# A minibinder against the edge of a STAS domain

The surface covered by this binder consists of a β-strand, a neighbouring helix and adjoining loops on a STAS domain-containing protein from a Solirubrobacterales bacterium. The 89-residue minibinder met it with its first strand and second helix. All structures and changes in binding described here were predicted, and none was measured.

Target sequence: MSLADVQITLVPNAVIARVTGEVDMSNAEDVGATVIKATPTEAQGVVLDLSGVEYLDSAGIYVIYGMRSSLQARGQTLILVIPPASPVHDSLRLAGAERPGEVAEAVDEAVAIFDSAPPPGA

Starting binder: NPPRPGLTVTLNKIKEDPNNLKFAVKAEDDEGSLEQVVEFPVRETTDDDVRETVKEALGEFLGDGPEEVKLLEDAAEIIIFALEQIRAQ

Structure prediction before any mutation:
Amino acid sequence: MSLADVQITLVPNAVIARVTGEVDMSNAEDVGATVIKATPTEAQGVVLDLSGVEYLDSAGIYVIYGMRSSLQARGQTLILVIPPASPVHDSLRLAGAERPGEVAEAVDEAVAIFDSAPPPGA
Amino acid sequence: NPPRPGLTVTLNKIKEDPNNLKFAVKAEDDEGSLEQVVEFPVRETTDDDVRETVKEALGEFLGDGPEEVKLLEDAAEIIIFALEQIRAQ
């Protein structure tokens, strides 16, 4: 229920949250709260790295929607990292959690989006 | 004042129980890194103790630029939140 299963990496303009293991009803809200709390309001957003996640149920997907909504309300972007071979790739795709331009296959790709781009729509 | 490409601070929780919280904290840029292990007795540690411990662990590597100070402060706030969660259990 604490900071378990989430590694936080801070960069000057974003947060990278790497989640490992299994995300379900027992821990999903704590994972979401940890990531949101770790994100400064002036950051461009969050890279949520799901490459280490081996199981993700509907509670986990609901929390991802909640994180995106919370960040969007603050003008911040959630980028998901989902490698093609990830066991959770198809379930996130079918649930519609992927947004064009907000999914990457690797953390370096996601970070590059924040480092190089002016705000989208500028 | 050269730019510090690759500048990051990483927090990796090593151990947690009701009495103790232990992190590996790492500061890194493209030219080097420093990793330290920090421990916090849950009941005795104040918010200011966390800020001081993180500053002692990483402050000389990071230095006193505004981005570096902010990363240090943000890292401390994450640990403070983790302690609060343990105490609430």
């Amino acid at each position: 229920m604490s900071l378990a299963d989430v590694q936080i990496t801070l960069v000057p303009n974003a947060v990278i949250a790497r989640v490992t293991g299994e995300v379900d009803m027992s821990n999903a809200e704590d994972v979401g709260a940890t990531v949101i709390k770790a994100t400064p309001t002036e950051a461009q957003g969050v890279v949520l790295d799901l490459s280490g996640v081996e199981y993700l149920d509907s509670a986990g997907i609901y929390v991802i929607y909640g994180m995106r909504s919370s960040l969007q309300a603050r003008g911040q972007t959630l980028i998901l990292v989902i490698p093609p071979a990830s066991p959770v790739h198809d379930s996130l795709r079918l649930a519609g959690a992927e947004r064009p331009g907000e999914v990457a296959e690797a953390v370096d790709e996601a970070v590059a989006i924040f480092d190089s781009a002016p705000p989208p729509g500028a | 004042n050269p730019p510090r490409p690759g500048l990051t601070v990483t927090l990796n929780k090593i151990k947690e129980d009701p009495n103790n919280l232990k992190f590996a904290v790492k500061a890194e840029d493209d030219e080097g890194s420093l990793e330290q292990v920090v421990e916090f007795p849950v009941r005795e540690t104040t918010d200011d103790d966390v800020r001081e411990t993180v500053k002692e662990a990483l402050g000389e590597f990071l230095g006193d630029g505004p981005e570096e100070v902010k990363l240090l402060e943000d890292a401390a706030e994450i640990i403070i939140f983790a302690l609060e969660q343990i105490r609430a259990q």

In the starting model, binder V9 and L11 made backbone hydrogen bonds to target L10 and I8, pairing the two strands. The binder helix lay alongside, with K70 forming a salt bridge to target E42. Each design was compared with its parent, the best design up to that point. Substitutions always refer to the binder.

## L7E, T10I, L11P and F81W

Binder L7 grazed target L10, V11 and P12, while T10 touched target Q7 and hydrogen-bonded to T9. L11 paired with target I8, and F81 rested on target K37. The design ranked far worse, and no reliable pose emerged. Proline lacks the amide hydrogen used in strand pairing, making L11P a plausible cause, although isoleucine also removed the hydroxyl at position 10.

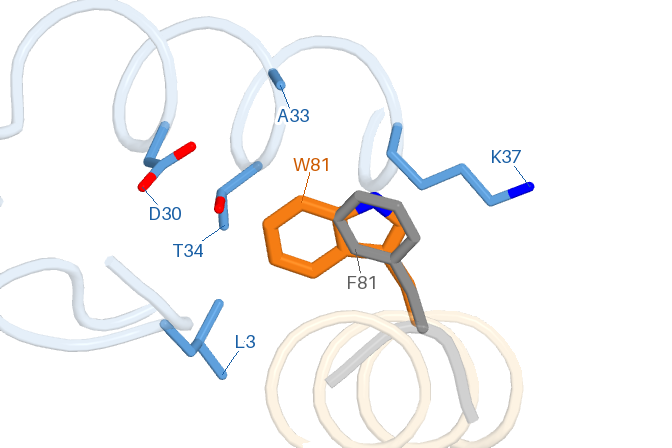
F81W, laid onto the parent's pose, near target A33, T34 and K37, with the old side chain gray, the new one orange and target residues blue. Here and below, any dashes link polar atoms that lie close in one sampled model; only those that persist from model to model count as bonds in the text.

## T8Y and L11V

Binder T8 lay against target T9 and V11, and L11 bonded to the backbone of target I8. Computed binding was essentially unchanged. Y8 touched only target T9, while V11 in the binder kept the backbone bond, as expected of a residue well suited to strands.

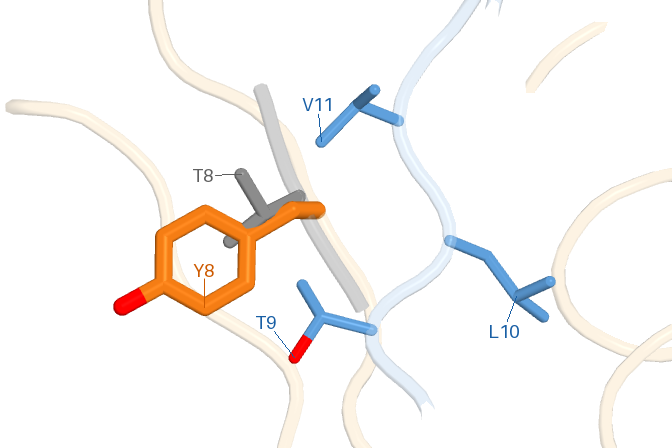
T8Y beside target T9, L10 and V11.

## V9I and E16D

Binder V9 paired with target L10, whereas E16 had no lasting target contact. The design ranked level with the parent. I9 preserved the pairing and D16 stayed out of the interface, so these conservative substitutions apparently altered little.

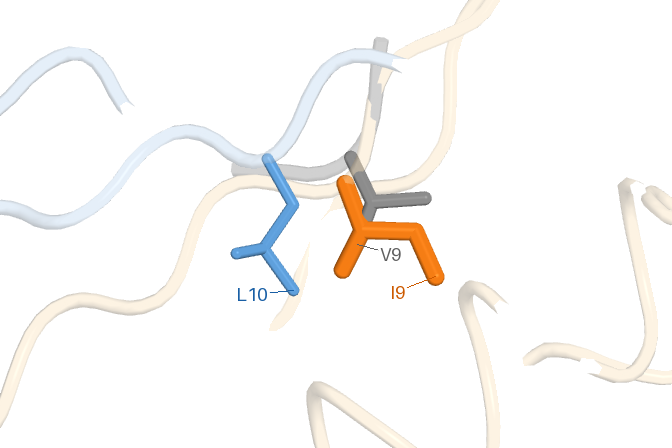
V9I beside target L10.

## L71Y and I78W

Binder L71 contacted target L10 and V11, and I78 nestled against target I8, L10 and A38. The pair was predicted to weaken binding greatly. Both new rings lost contact with target L10, although W78 reached T34. Binder E67 and K70 also lost their packing on target P12 and E42. The added bulk may have kept the helix from seating closely.

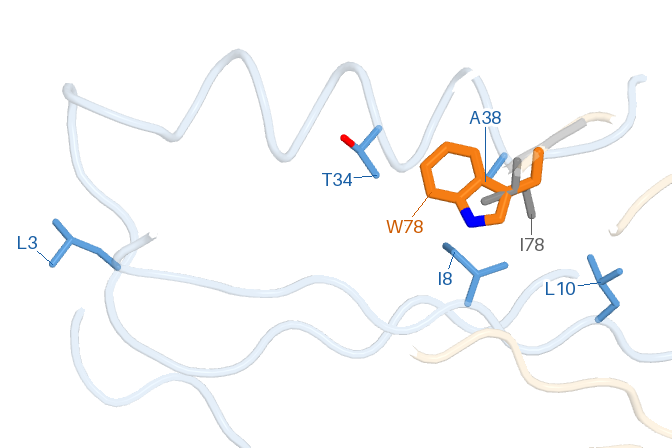
I78W among target I8, L10, T34 and A38.

## K13Q and F81M

Binder K13 had no persistent partner, and F81 leaned on target K37. Predicted binding stayed about the same. Q13 touched target L3 and hydrogen-bonded to its backbone, while M81 retained the contact with K37. Methionine could probably cover the lysine's hydrocarbon stem much as the ring had.

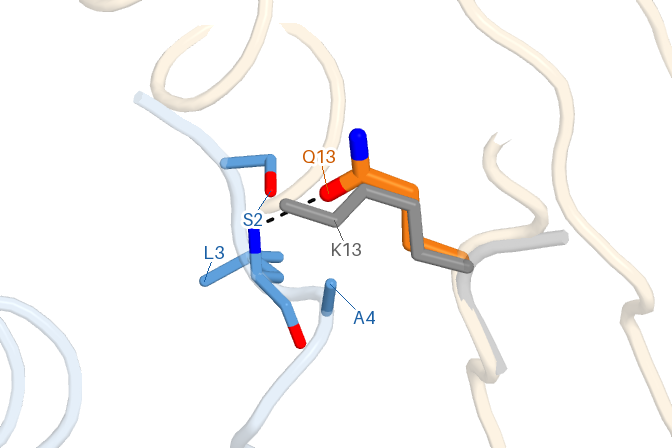
Close-up of K13Q with target S2, L3 and A4.

## L7Y, D74A and F81L

Binder L7 brushed target L10, V11 and P12, D74 brushed L10 and P40, and F81 lay on K37. This design was predicted to bind far worse. It could not be placed reliably on the target, leaving no contacts to explain the loss.

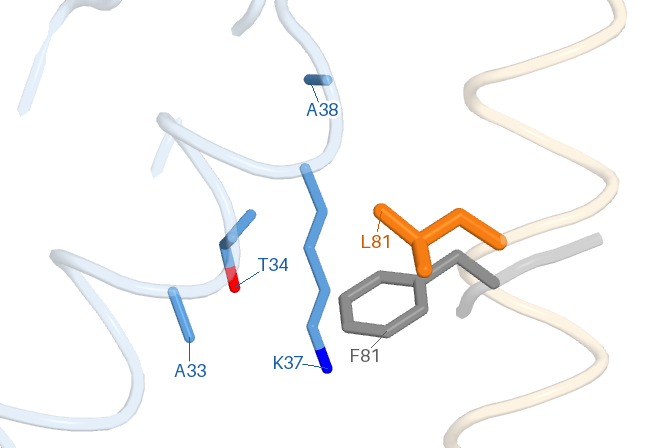
F81L near target A33, T34, K37 and A38.

## T8F and I78W

Binder T8 touched target T9 and V11, and I78 touched I8, L10 and A38. Computed binding went down. F8 kept only target T9, and W78 again exchanged L10 for T34. Since tyrosine at position 8 had been tolerated, the tryptophan was the likelier liability, though it was never tested alone.

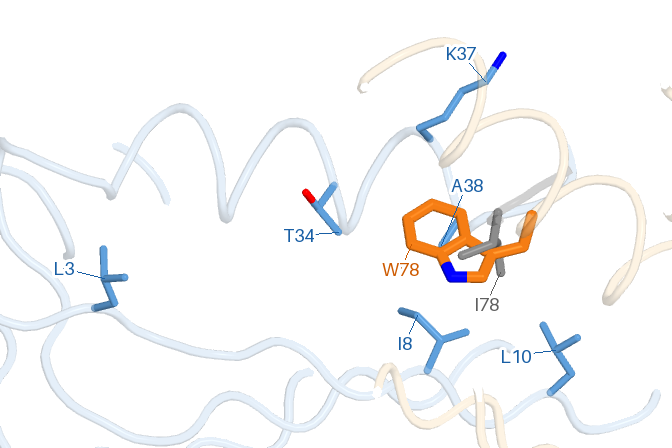
I78W with target I8, L10, T34 and A38.

## D74T, A75D and A82G

Binder D74 lightly touched target L10 and P40, A75 just reached L10, and A82 made no regular contact. The result ranked far below the parent, without a dependable pose. Aspartate may have put a charge against the nonpolar target L10, and glycine may have loosened the helix.

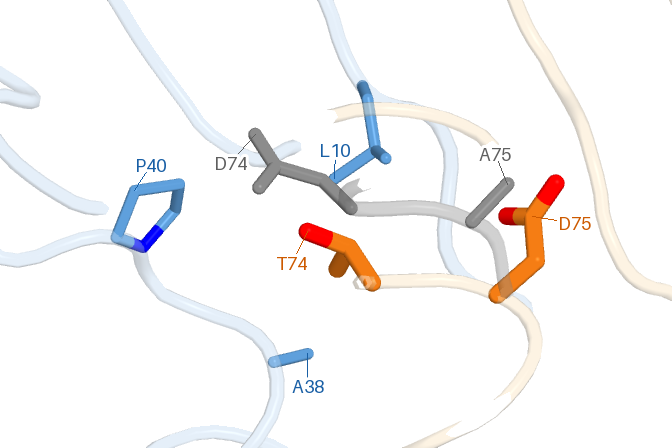
D74T and A75D near target L10, A38 and P40.

## V9L, K13I and Q89I

Binder V9 paired with target L10, K13 lacked a stable partner, and Q89 grazed target M1. Computed binding fell sharply. Yet L9 kept the backbone bond, and neither isoleucine engaged the target, so the contacts did not explain the drop. Leucine's weaker preference for strands was one possibility.

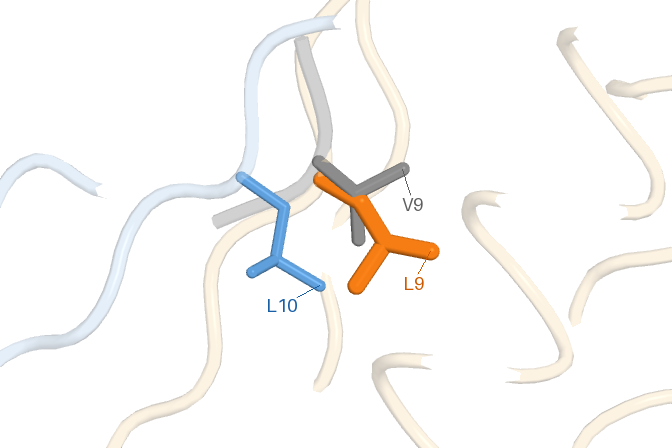
V9L next to target L10.

## T8W and A75V

Still in the starting design, binder T8 contacted target T9 and V11, and A75 skimmed target L10. The pair was predicted to strengthen binding, and this design became the parent. W8 kept both contacts and added target I16, while V75 remained marginal. The pose shifted: binder F81 gained target A33, while E67, K70 and L71 lost packing on target P12, E42 and V11, respectively. The broad indole may have helped, but its effect could not be separated from the valine's.

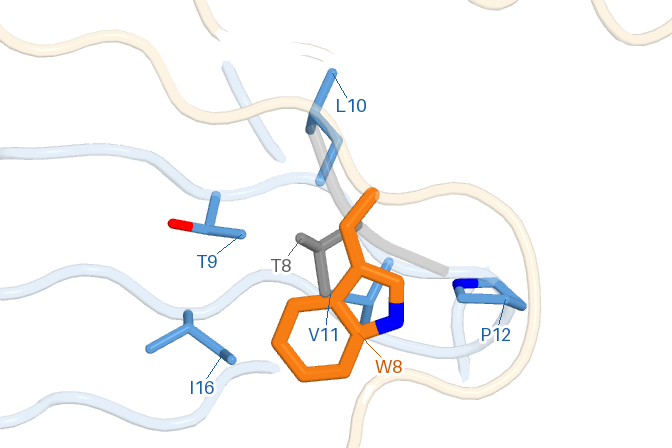
T8W with target T9, V11 and I16.

## P5L, L11F and N12Q

Binder P5 and N12 made glancing contacts with target P12 and Q7, respectively, and L11 paired with target I8. The design ranked far worse and yielded no trustworthy pose. Phenylalanine might have crowded the paired strands, although any of the substitutions could have contributed.

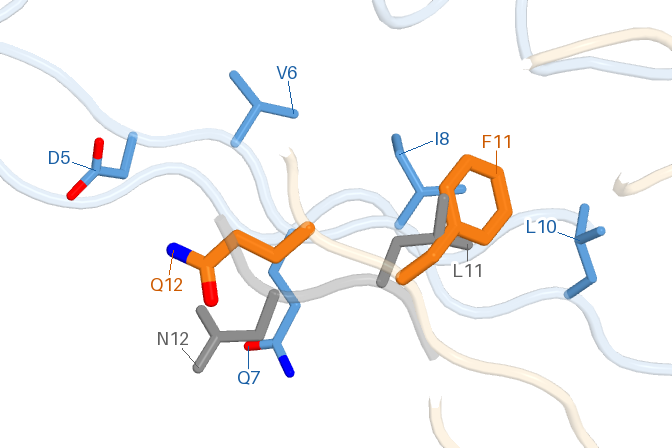
L11F and N12Q along target V6, Q7 and I8.

## T10D and L71A

Binder T10 lay against target Q7 and T9, hydrogen-bonding to the latter, and L71 covered target L10. Predicted binding dropped steeply, and the complex had no well-defined arrangement. Aspartate is a poor strand former and alanine offers little nonpolar surface, so both strand and helix may have lost their hold.

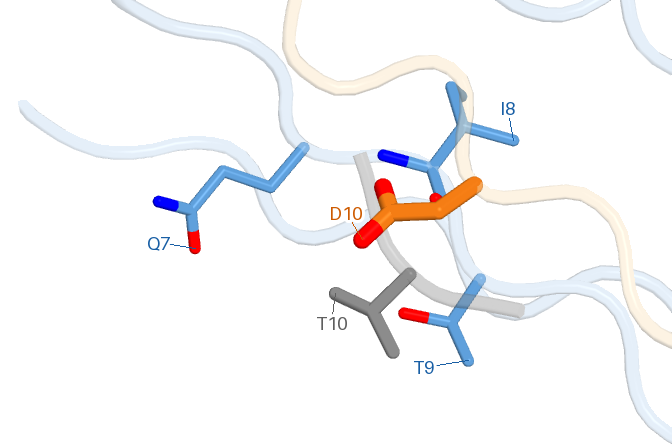
T10D opposite target Q7, I8 and T9.

## V9I, N12T and Q85L

Binder V9 paired with target L10, N12 brushed target Q7, and Q85 only just reached target D30 and T34. The design was predicted to bind better and replaced the parent. I9 maintained the pairing, T12 hydrogen-bonded to target Q7, and L85 settled against target D30. V9I had appeared earlier in a neutral design, suggesting that the gain came from one or both of the new contacts.

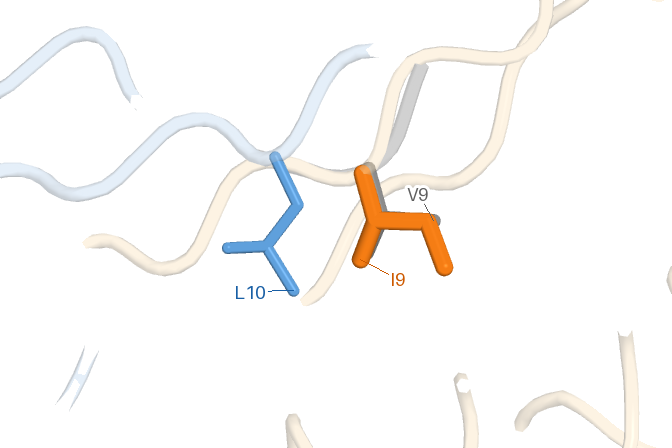
V9I alongside target L10.

## I78M and F81L

Binder I78 rested on target L10 and A38, while F81 spanned target A33, T34 and K37. These substitutions were predicted to weaken binding severely. In a shifted pose, M78 touched target I8 and A38, L81 merely grazed K37, and L85 left D30. Binder K70, L71 and V75 gained packing, but this apparently could not offset the lost coverage of the target helix.

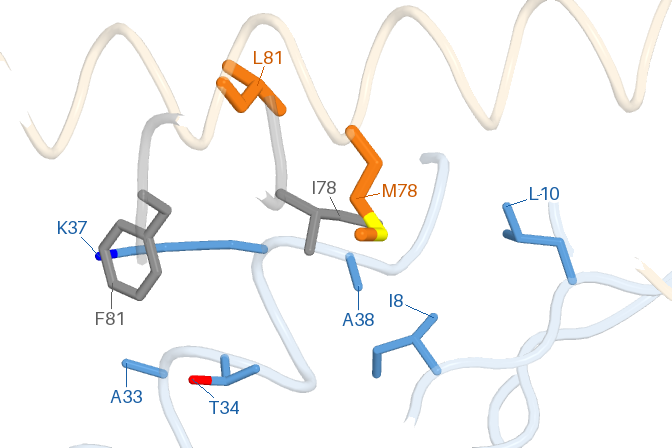
I78M and F81L with target I8, L10, A33, T34, K37 and A38.

## W8A, F23Y, V75A and I78V

Binder W8 covered target T9, V11 and I16, and F23 had no sustained target contact. V75 skimmed target L10, and I78 touched L10 and A38. Computed binding went up, and the design became the parent. A8 and A75 touched the target only lightly, Y23 stayed clear, and V78 met target I8 and A38. Binder E67 and L71 regained target P12 and V11, respectively. Smaller side chains may have let the helix seat better, and the tryptophan was evidently dispensable in this combination.

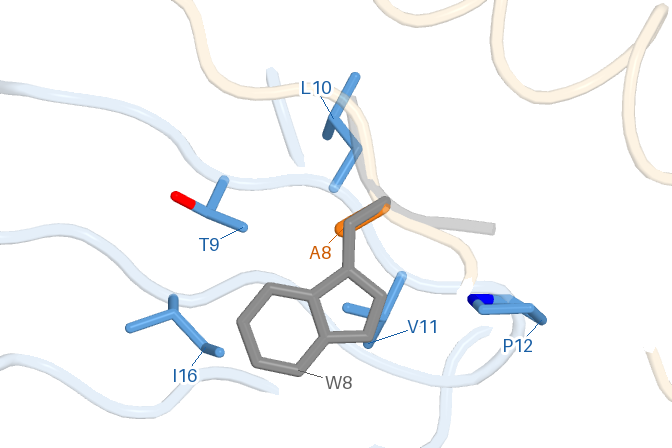
W8A with target T9, V11 and I16.

## A8V, L71M, D74S and F81H

Binder A8 brushed target T9, L10 and V11, and D74 brushed L10 and P40. L71 covered target L10, V11 and P12, and F81 covered A33, T34 and K37. The design ranked far worse, and the parent was retained. V8, M71 and H81 kept the same partners, and binder S74 and I9 packed against target L10, but binder T10 lost its hydrogen bond to target T9. That loss, or histidine's greater polarity, may have mattered.

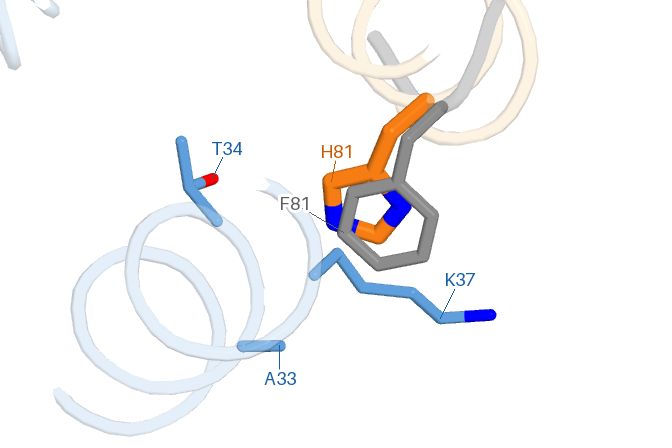
F81H against target A33, T34 and K37.

## What the target wants from a binder

The best design came from W8A, F23Y, V75A and I78V, and it ranked far better than the start, with a confidently modelled interface. Altogether it differed from the start by T8A, V9I, N12T, F23Y, I78V and Q85L.

Final binder: NPPRPGLAITLTKIKEDPNNLKYAVKAEDDEGSLEQVVEFPVRETTDDDVRETVKEALGEFLGDGPEEVKLLEDAAEVIIFALELIRAQ

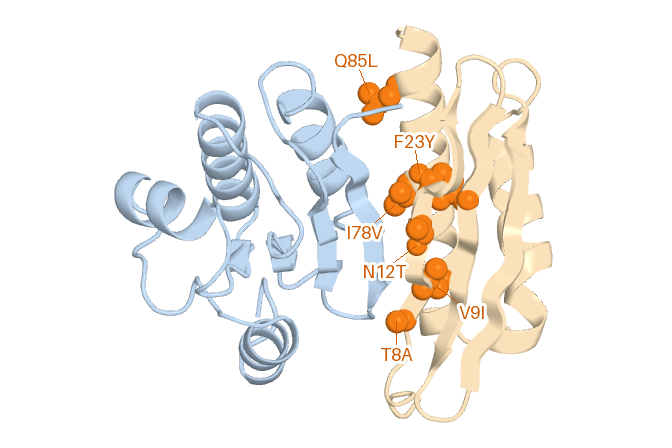
The final complex, with the target pale blue, the binder pale orange and side chains that differ from the start as orange spheres.

The predictions favored a binder strand whose positions 9 and 11 paired with the backbone of target L10 and I8. Valine or isoleucine suited position 9, and leucine or valine suited position 11. Threonines at 10 and 12 supplied hydrogen bonds to target T9 and Q7, while position 8 accepted both small and large residues.

On the binder helix, they favored leucine at 71 over target L10, V11 and P12, and a compact branched residue at 78 against target I8 and A38. Phenylalanine at 81 covered target A33, T34 and K37, with methionine tolerated in one design. Leucine at 85 against target D30, glutamate at 67 against P12 and lysine at 70 paired with E42 completed the interface.

The predictions argued against proline or aspartate in the pairing strand, a charge at 75, much larger or smaller residues at 71, tryptophan at 78 and leucine at 81. Because every design combined substitutions, these preferences remain inferences.